Student: The target is a tail fiber assembly protein from Providencia, or possibly one domain of it: MYYADIDKDGFLLGWYSDEVHVKEDIPKLAMQVSDDVWLDAVSANANFYDKNSNTFMIRDKPKTKEQEVEDAIERKSYLLLEANEAIAPLQDAVDLNMATDTEIGLLAAWKEHRVLVNRTDTSLAPNIEWSQAPTSKN

The starting design is a 75-residue minibinder: SKKKIRENFKKFVTYFETEMNNIFFHMREKIRQADGKLSEEEKEQLLEQVEYMKILFVEFVAELEKEFEKVKKNL

Co-folded model of the target and the binder:
């Protein structure tokens, strides 16, 4: 027999088998299913159990607040890295008196973008207005 | 006994299928939830690789069972 470990919202956490796992390792609230139900669910790559239809299916899992904040932290880190990589050669050109007027303007735009990204409060996720990266066409 | 050997083999196959399908499940979930690290195109490519590994696993188990039946006939 197989057992589906399902969270309170119907999302699958994993599978257990009474031939593979000892009783103490199987969650007490895990749902017992036949071998055929298990096979159908894993074949369909199901991640959700719908109690109303008694079926396993694929469903988009909503993010928790904690996941939204973690995703925002990762996005902020990426945007800061992108800005740092864009600024470094432009700053070198300015420092060496080799910058064109276009490069001077672009450096200023990237520095402003970096300031705004750094000031972003990721604890407000998902309600964040991200600063837009500059383009050479701007 | 031959019956005991067959029962132990089926237990092993059940163990293998259960653990490998859990691994594929968790890989898919991690890929789907990797916002900020992966583009939607990169997610799709990785999910296709996981599906390919699942197909190879199913074929491997089928071959393993086929080889077991050959050994059983020689016992």
């Amino acid at each position: 027999m197989y057992y589906a470990d399902i969270d309170k919202d119907g999302f699958l956490l994993g599978w257990y088998s009474d031939e593979v796992h000892v009783k103490e390792d199987i969650p007490k609230l895990a749902m017992q299913v036949s071998d055929d139900v298990w096979l159908d669910a894993v074949s369909a790559n199901a991640n959700f159990y719908d109690k109303n239809s008694n079926t396993f299916m694929i469903r988009d899992k909503p993010k928790t607040k904690e996941q939204e904040v973690e995703d925002a932290i990762e996005r902020k880190s990426y945007l800061l890295l992108e800005a740092n990589e864009a600024i470094a050669p432009l700053q070198d050109a300015v420092d060496l008196n080799m910058a064109t007027d276009t490069e001077i303007g672009l450096l200023a735009a990237w520095k402003e973008h970096r300031v705004l990204v750094n000031r972003t409060d990721t604890s407000l996720a998902p309600n964040i207005e991200w600063s837009q990266a500059p383009t050479s066409k701007n | 006994s031959k019956k005991k050997i067959r029962e132990n083999f089926k237990k092993f196959v059940t163990y293998f299928e259960t653990e490998m399908n859990n691994i594929f499940f968790h890989m898919r979930e991690k890929i789907r939830q990797a916002d900020g690290k992966l583009s939607e195109e990169e997610k799709e490519q990785l999910l296709e690789q996981v599906e390919y590994m699942k197909i190879l696993f199913v074929e491997f188990v089928a071959e393993l069972e086929k080889e077991f039946e050959k050994v059983k006939k020689n016992l």

Where does it sit?

Tutor: Its first helix lies across the target's Tyr2, Leu12, Leu13, Trp15, Val20, Trp38 and Val42. Both helices reach target Asn45, and the loop between them meets target Lys63 and Glu74. Every structure and outcome here is predicted, with no experimental check.

Student: The first mutant has leucine in place of Phe16, which has no steady target contact, and isoleucine in place of Thr18, which touches and hydrogen-bonds to target Tyr2. Does that weaken the interaction?

Tutor: No, the predicted interaction tightens, and this becomes the current lead. Ile18 nestles against target Tyr2, Trp15, Ser17 and Trp38. A hydrophobic side chain probably suits that aromatic patch, though neither swap is tested alone.

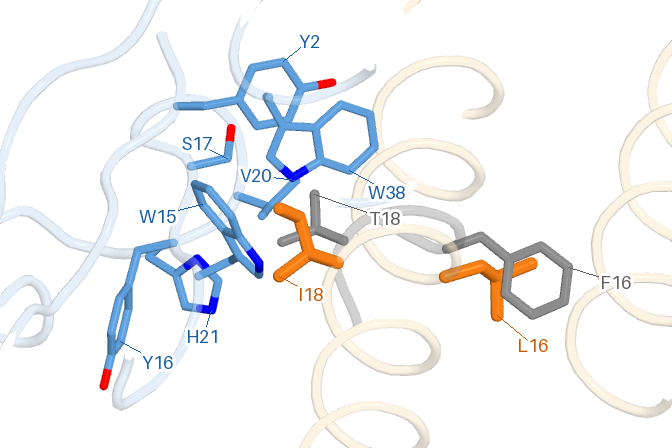
Isoleucine replaces Thr18 and leucine replaces Phe16, with old side chains gray, new ones orange, and target residues including Tyr2, Trp15 and Trp38 blue. Throughout, dashed lines are the polar contacts of just the one model drawn; a bond that most other predictions lack is treated as absent in the text.

Student: Binder Thr14 touches target Val20, and binder Arg28 hydrogen-bonds to target Asn45. Which direction does binding move with leucine in place of Thr14 and methionine in place of Arg28?

Tutor: Nowhere; predicted binding stays flat, so the lead stands. Leu14 adds target Tyr2 and Glu19, while Met28 touches Asn45 without the hydrogen bond. Gains and losses may cancel.

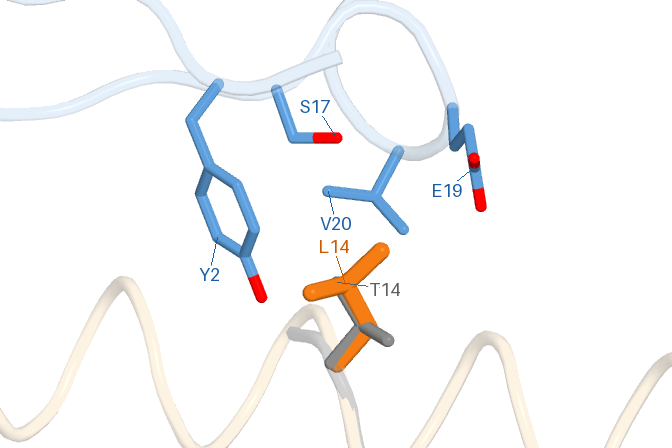
Leucine replaces Thr14 near target Tyr2, Glu19 and Val20.

Student: Binder Phe25 rests on target Leu12, Leu13 and Asn47, and binder Glu51 hydrogen-bonds to target Asn45. Would you expect leucine in place of Phe25, with tyrosine in place of Glu51, to loosen the hold?

Tutor: No, the modelled hold is about the same, and the pair is dropped. Leu25 keeps Leu12 and Asn47, while Tyr51 finds no steady partner. Either swap could mask the other.

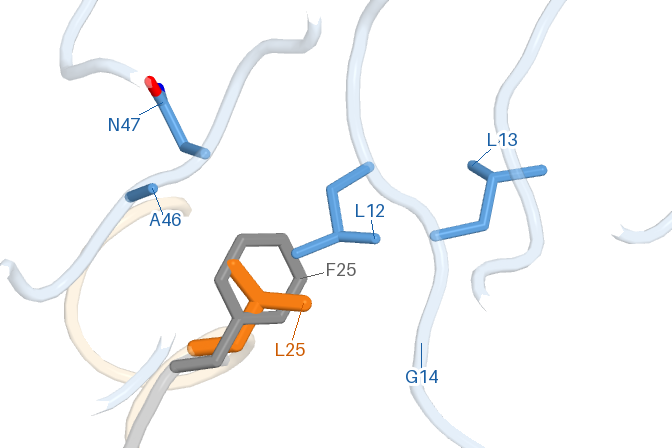
Leucine replaces Phe25 near target Leu12, Leu13 and Asn47.

Student: Does tyrosine in place of Asn21, which touches target Val42, weaken the interaction?

Tutor: No, it is predicted to be essentially unaffected. Tyr21 also reaches target Trp38, apparently to little benefit.

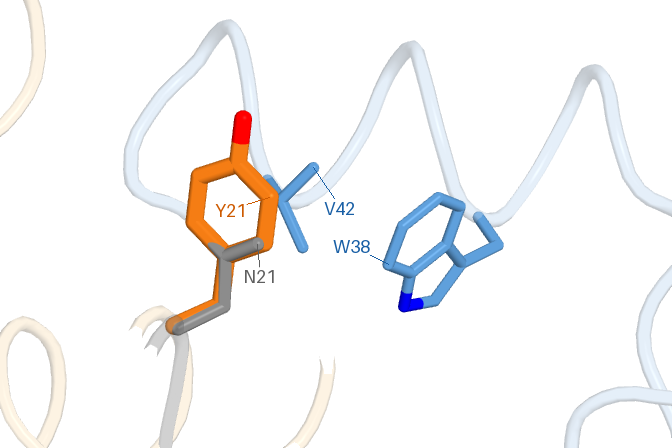
Tyrosine replaces Asn21 beside target Trp38 and Val42.

Student: Which way does binding move with tryptophan in place of Thr14, the neighbor of target Val20?

Tutor: Downward, in the prediction. Trp14 hydrogen-bonds to target Tyr2 and touches target Glu19 and Val20, so the contacts don't explain the decline.

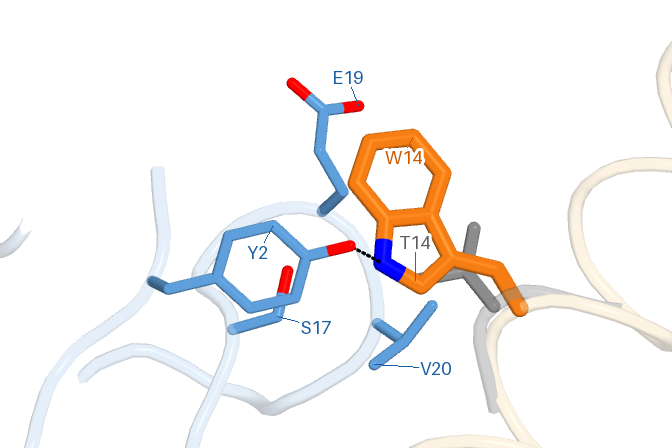
Tryptophan replaces Thr14 near target Tyr2, Glu19 and Val20.

Student: Would arginine in place of Lys37, which forms a salt bridge with target Glu74, loosen the hold?

Tutor: No, the computed hold is unchanged. Arginine keeps the bridge, so either positive side chain seems to serve.

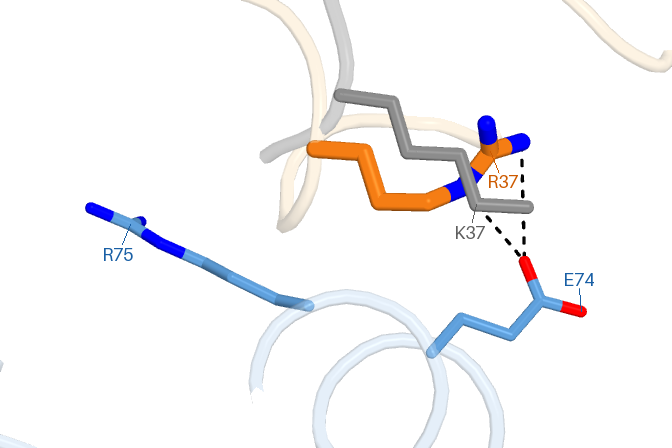
Arginine replaces Lys37 near target Glu74 and Arg75.

Student: Binder Asn22 lies against target Trp15 and hydrogen-bonds to its backbone, while binder Asp35 forms a salt bridge with target Lys63. Do tyrosine in place of Asn22 and glutamate in place of Asp35 weaken the interaction?

Tutor: Yes, the predicted interaction weakens greatly, and the binder can no longer be placed reliably. A bulky ring may disrupt the small amide's backbone bond, but Glu35 could contribute too.

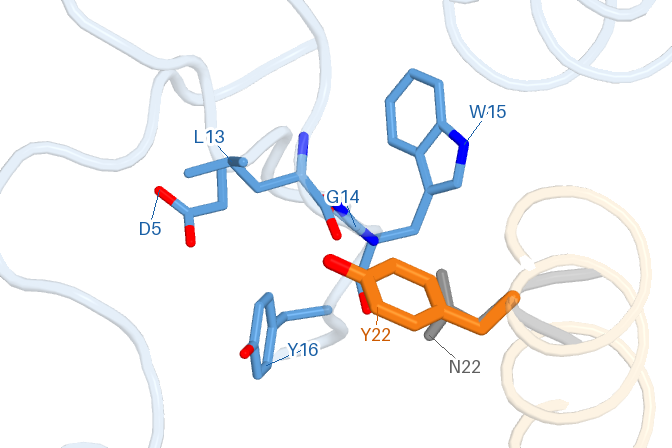
Tyrosine replaces Asn22, overlaid on the lead's pose, near target Gly14, Trp15 and Tyr16.

Student: Where does binding go with lysine in place of His26, which only grazes target Leu13?

Tutor: It stays level in the prediction. Lys26 has no lasting contact, suggesting a peripheral position.

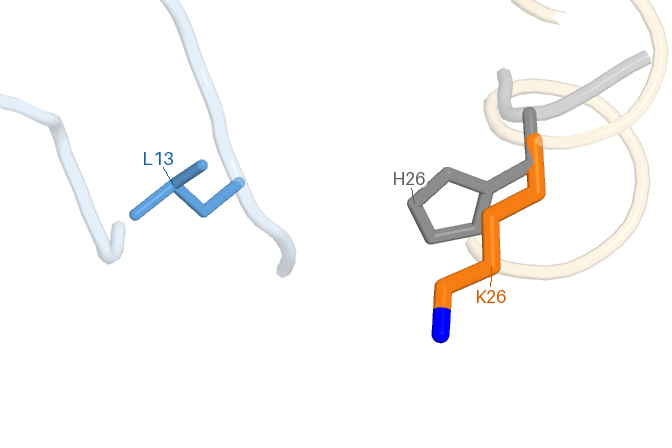
Lysine replaces His26 near target Leu13.

Student: Would you expect leucine in place of Phe25 alone, beside target Leu12, Leu13 and Asn47, to loosen the hold?

Tutor: No, it tightens the modelled hold and joins Leu16 and Ile18 in the current lead. Leu25 gives up Leu13, while binder Asn22 gains target Gly14, perhaps because the smaller side chain lets the helix settle. So Tyr51 probably offsets this gain in the earlier pair.

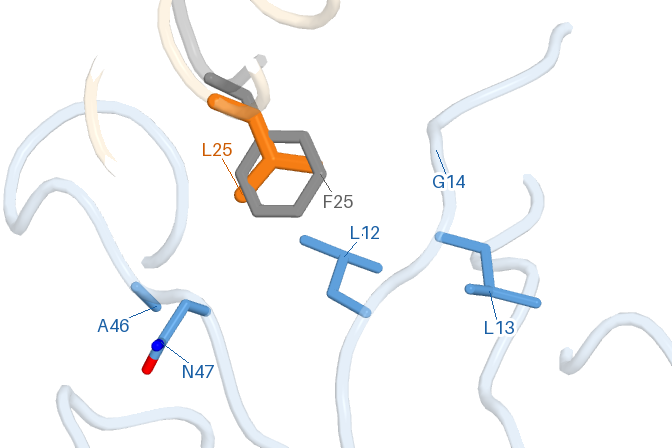
Leucine replaces Phe25 near target Leu12, Gly14 and Asn47.

Student: Does glutamine in place of Glu51, which hydrogen-bonds to target Asn45, weaken the interaction?

Tutor: No, the computed interaction is essentially unaffected. Gln51 keeps that bond, so the charge seems dispensable.

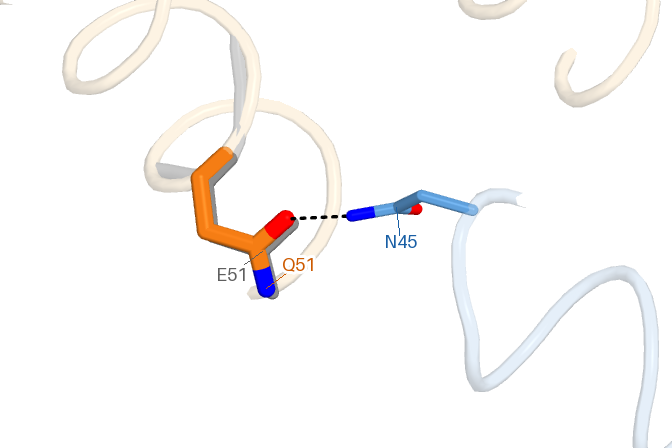
Glutamine replaces Glu51 beside target Asn45.

Student: Binder Leu25 touches target Leu12 and Asn47, and binder Arg32 brushes target Asn47 and Ile58. Which direction does binding move with tryptophan in place of Leu25 and methionine in place of Arg32?

Tutor: Predicted binding falls steeply. Trp25 trades Asn47 for target Leu13, and Met32 just skims target Asp60. Binder Asn22 loses target Gly14, and binder Ile18 and Glu19 lose target His21, suggesting a displaced helix.

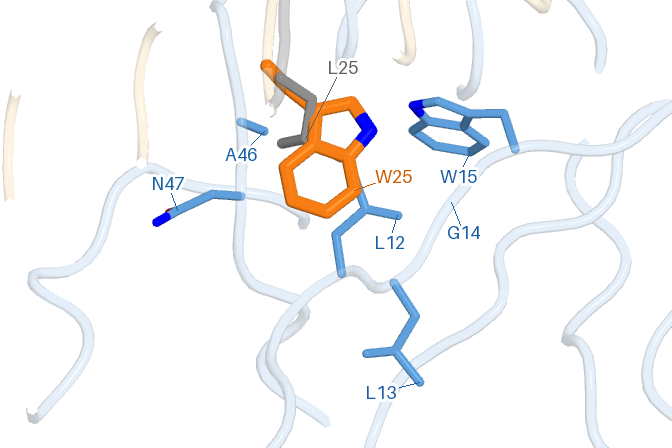
Tryptophan replaces Leu25 near target Leu12, Leu13 and Trp15.

Student: Would tryptophan in place of Leu25 by itself, starting from those same contacts, loosen the hold?

Tutor: Yes, the modelled hold loosens greatly, so this swap is enough. Trp25 keeps target Leu12 and Asn47, but binder Ile18 again loses His21, and Asn22 loses Gly14. The large ring probably props the helix away.

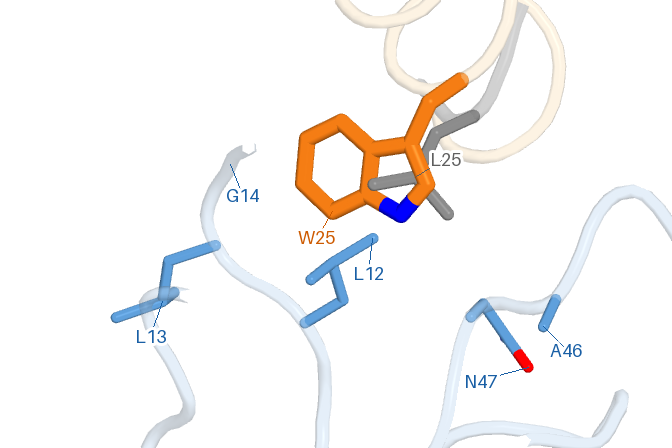
Tryptophan replaces Leu25 near target Leu12, Gly14 and Asn47.

Student: Take valine in place of Leu25, at that same spot, with glutamine in place of Arg28, a partner of target Asn45. Does that weaken the interaction?

Tutor: Yes, severely, by the prediction. Gln28 keeps the Asn45 hydrogen bond, but Val25 reaches only target Leu12, and binder Lys54 loses its bond to the backbone of target Ser43. Valine may be too short, though the swaps aren't separated.

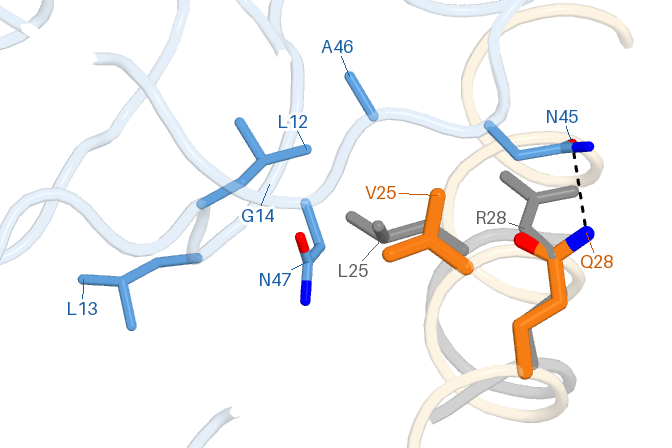
Valine replaces Leu25 and glutamine replaces Arg28 near target Leu12, Asn45 and Asn47.

Student: Binder Asn22 meets target Gly14 and Trp15, and binder Glu29 touches target Lys61. Which way does binding move with proline in place of Asn22 and aspartate in place of Glu29?

Tutor: Computed binding goes down. Asp29 keeps Lys61 and hydrogen-bonds to target Asn47, but Pro22 has no stable contact. Proline lacks asparagine's amide and tends to distort helices, making it the likelier cause.

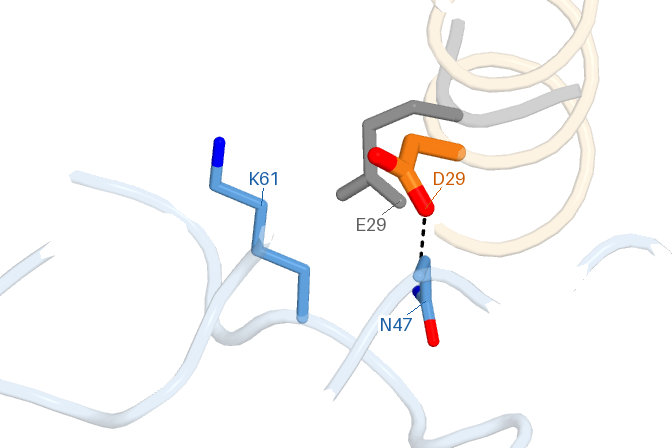
Aspartate replaces Glu29 near target Asn47 and Lys61.

Student: Binder Glu17 touches target Trp38, and binder Ile18 now contacts target Tyr2, Trp15, Tyr16, Ser17 and His21. Would tyrosine in place of Glu17 and phenylalanine in place of Ile18 loosen the hold?

Tutor: Yes, the predicted hold loosens. Tyr17 keeps Trp38, and Phe18 adds it to isoleucine's partners, so the contacts offer no clear explanation.

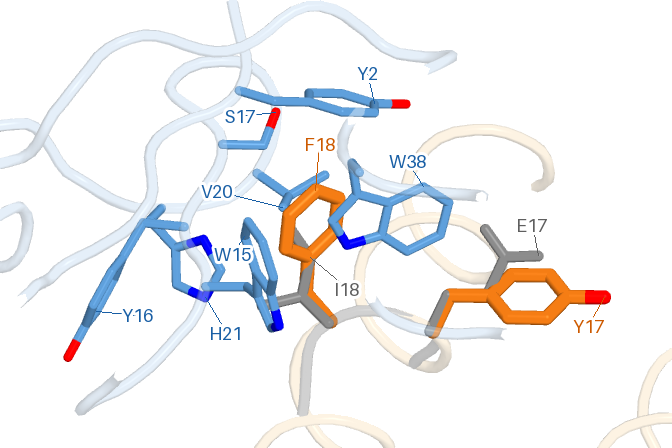
Phenylalanine replaces Ile18 and tyrosine replaces Glu17 near target Tyr2, Trp15 and Trp38.

Student: On this lead, does arginine in place of Lys37, bridged to target Glu74, weaken the interaction?

Tutor: No, the modelled interaction is about the same. Arg37 touches Glu74 without the salt bridge, and binder Asp35 sits near the like-charged target Asp71. That bridge may matter little.

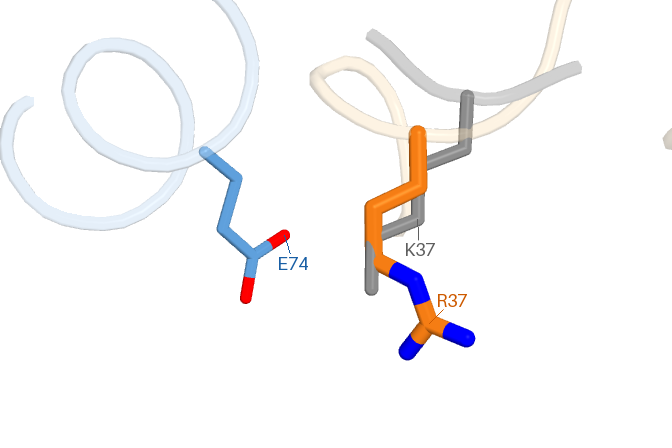
Arginine replaces Lys37 beside target Glu74.

Student: Which design comes out best?

Tutor: The one with leucine in place of Phe16, isoleucine in place of Thr18 and leucine in place of Phe25. It is predicted to bind far better than the start, with a confidently modelled interface: SKKKIRENFKKFVTYLEIEMNNIFLHMREKIRQADGKLSEEEKEQLLEQVEYMKILFVEFVAELEKEFEKVKKNL

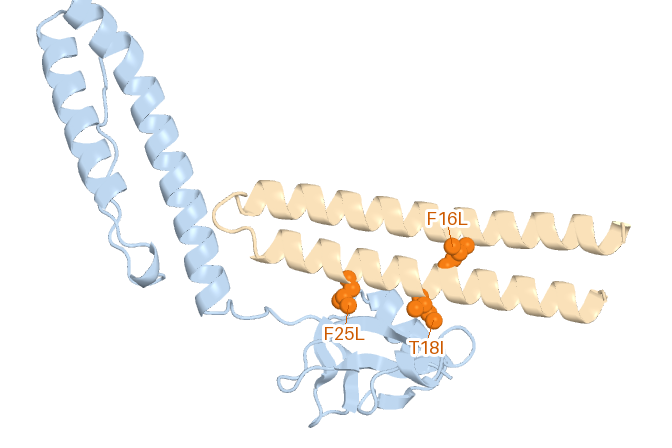
The whole complex shows the target in pale blue and the binder in pale orange, with side chains that differ from the start as orange spheres.

Student: So what does this target want from a binder?

Tutor: The predictions favor medium-sized hydrophobic side chains on the first helix: Leu25 against target Leu12 and Asn47, and Ile18, introduced together with Leu16, against target Tyr2 and Trp15. Between them, they favor keeping Asn22, whose small amide bonds to the target's backbone.

Around that core, binder Arg28, Glu51 and Lys54 hydrogen-bond to target Asn45, and glutamine serves equally at 51. Binder Asp35 and Lys37 pair with target Lys63 and Glu74, with arginine tolerated at 37.

The predictions disfavor tryptophan at binder positions 14 and 25. On the weaker evidence of paired swaps, they also disfavor valine at 25, tyrosine or proline at 22, aromatic rings at 17 and 18 together, and tyrosine at 51. Fit appears to matter more here than extra contacts.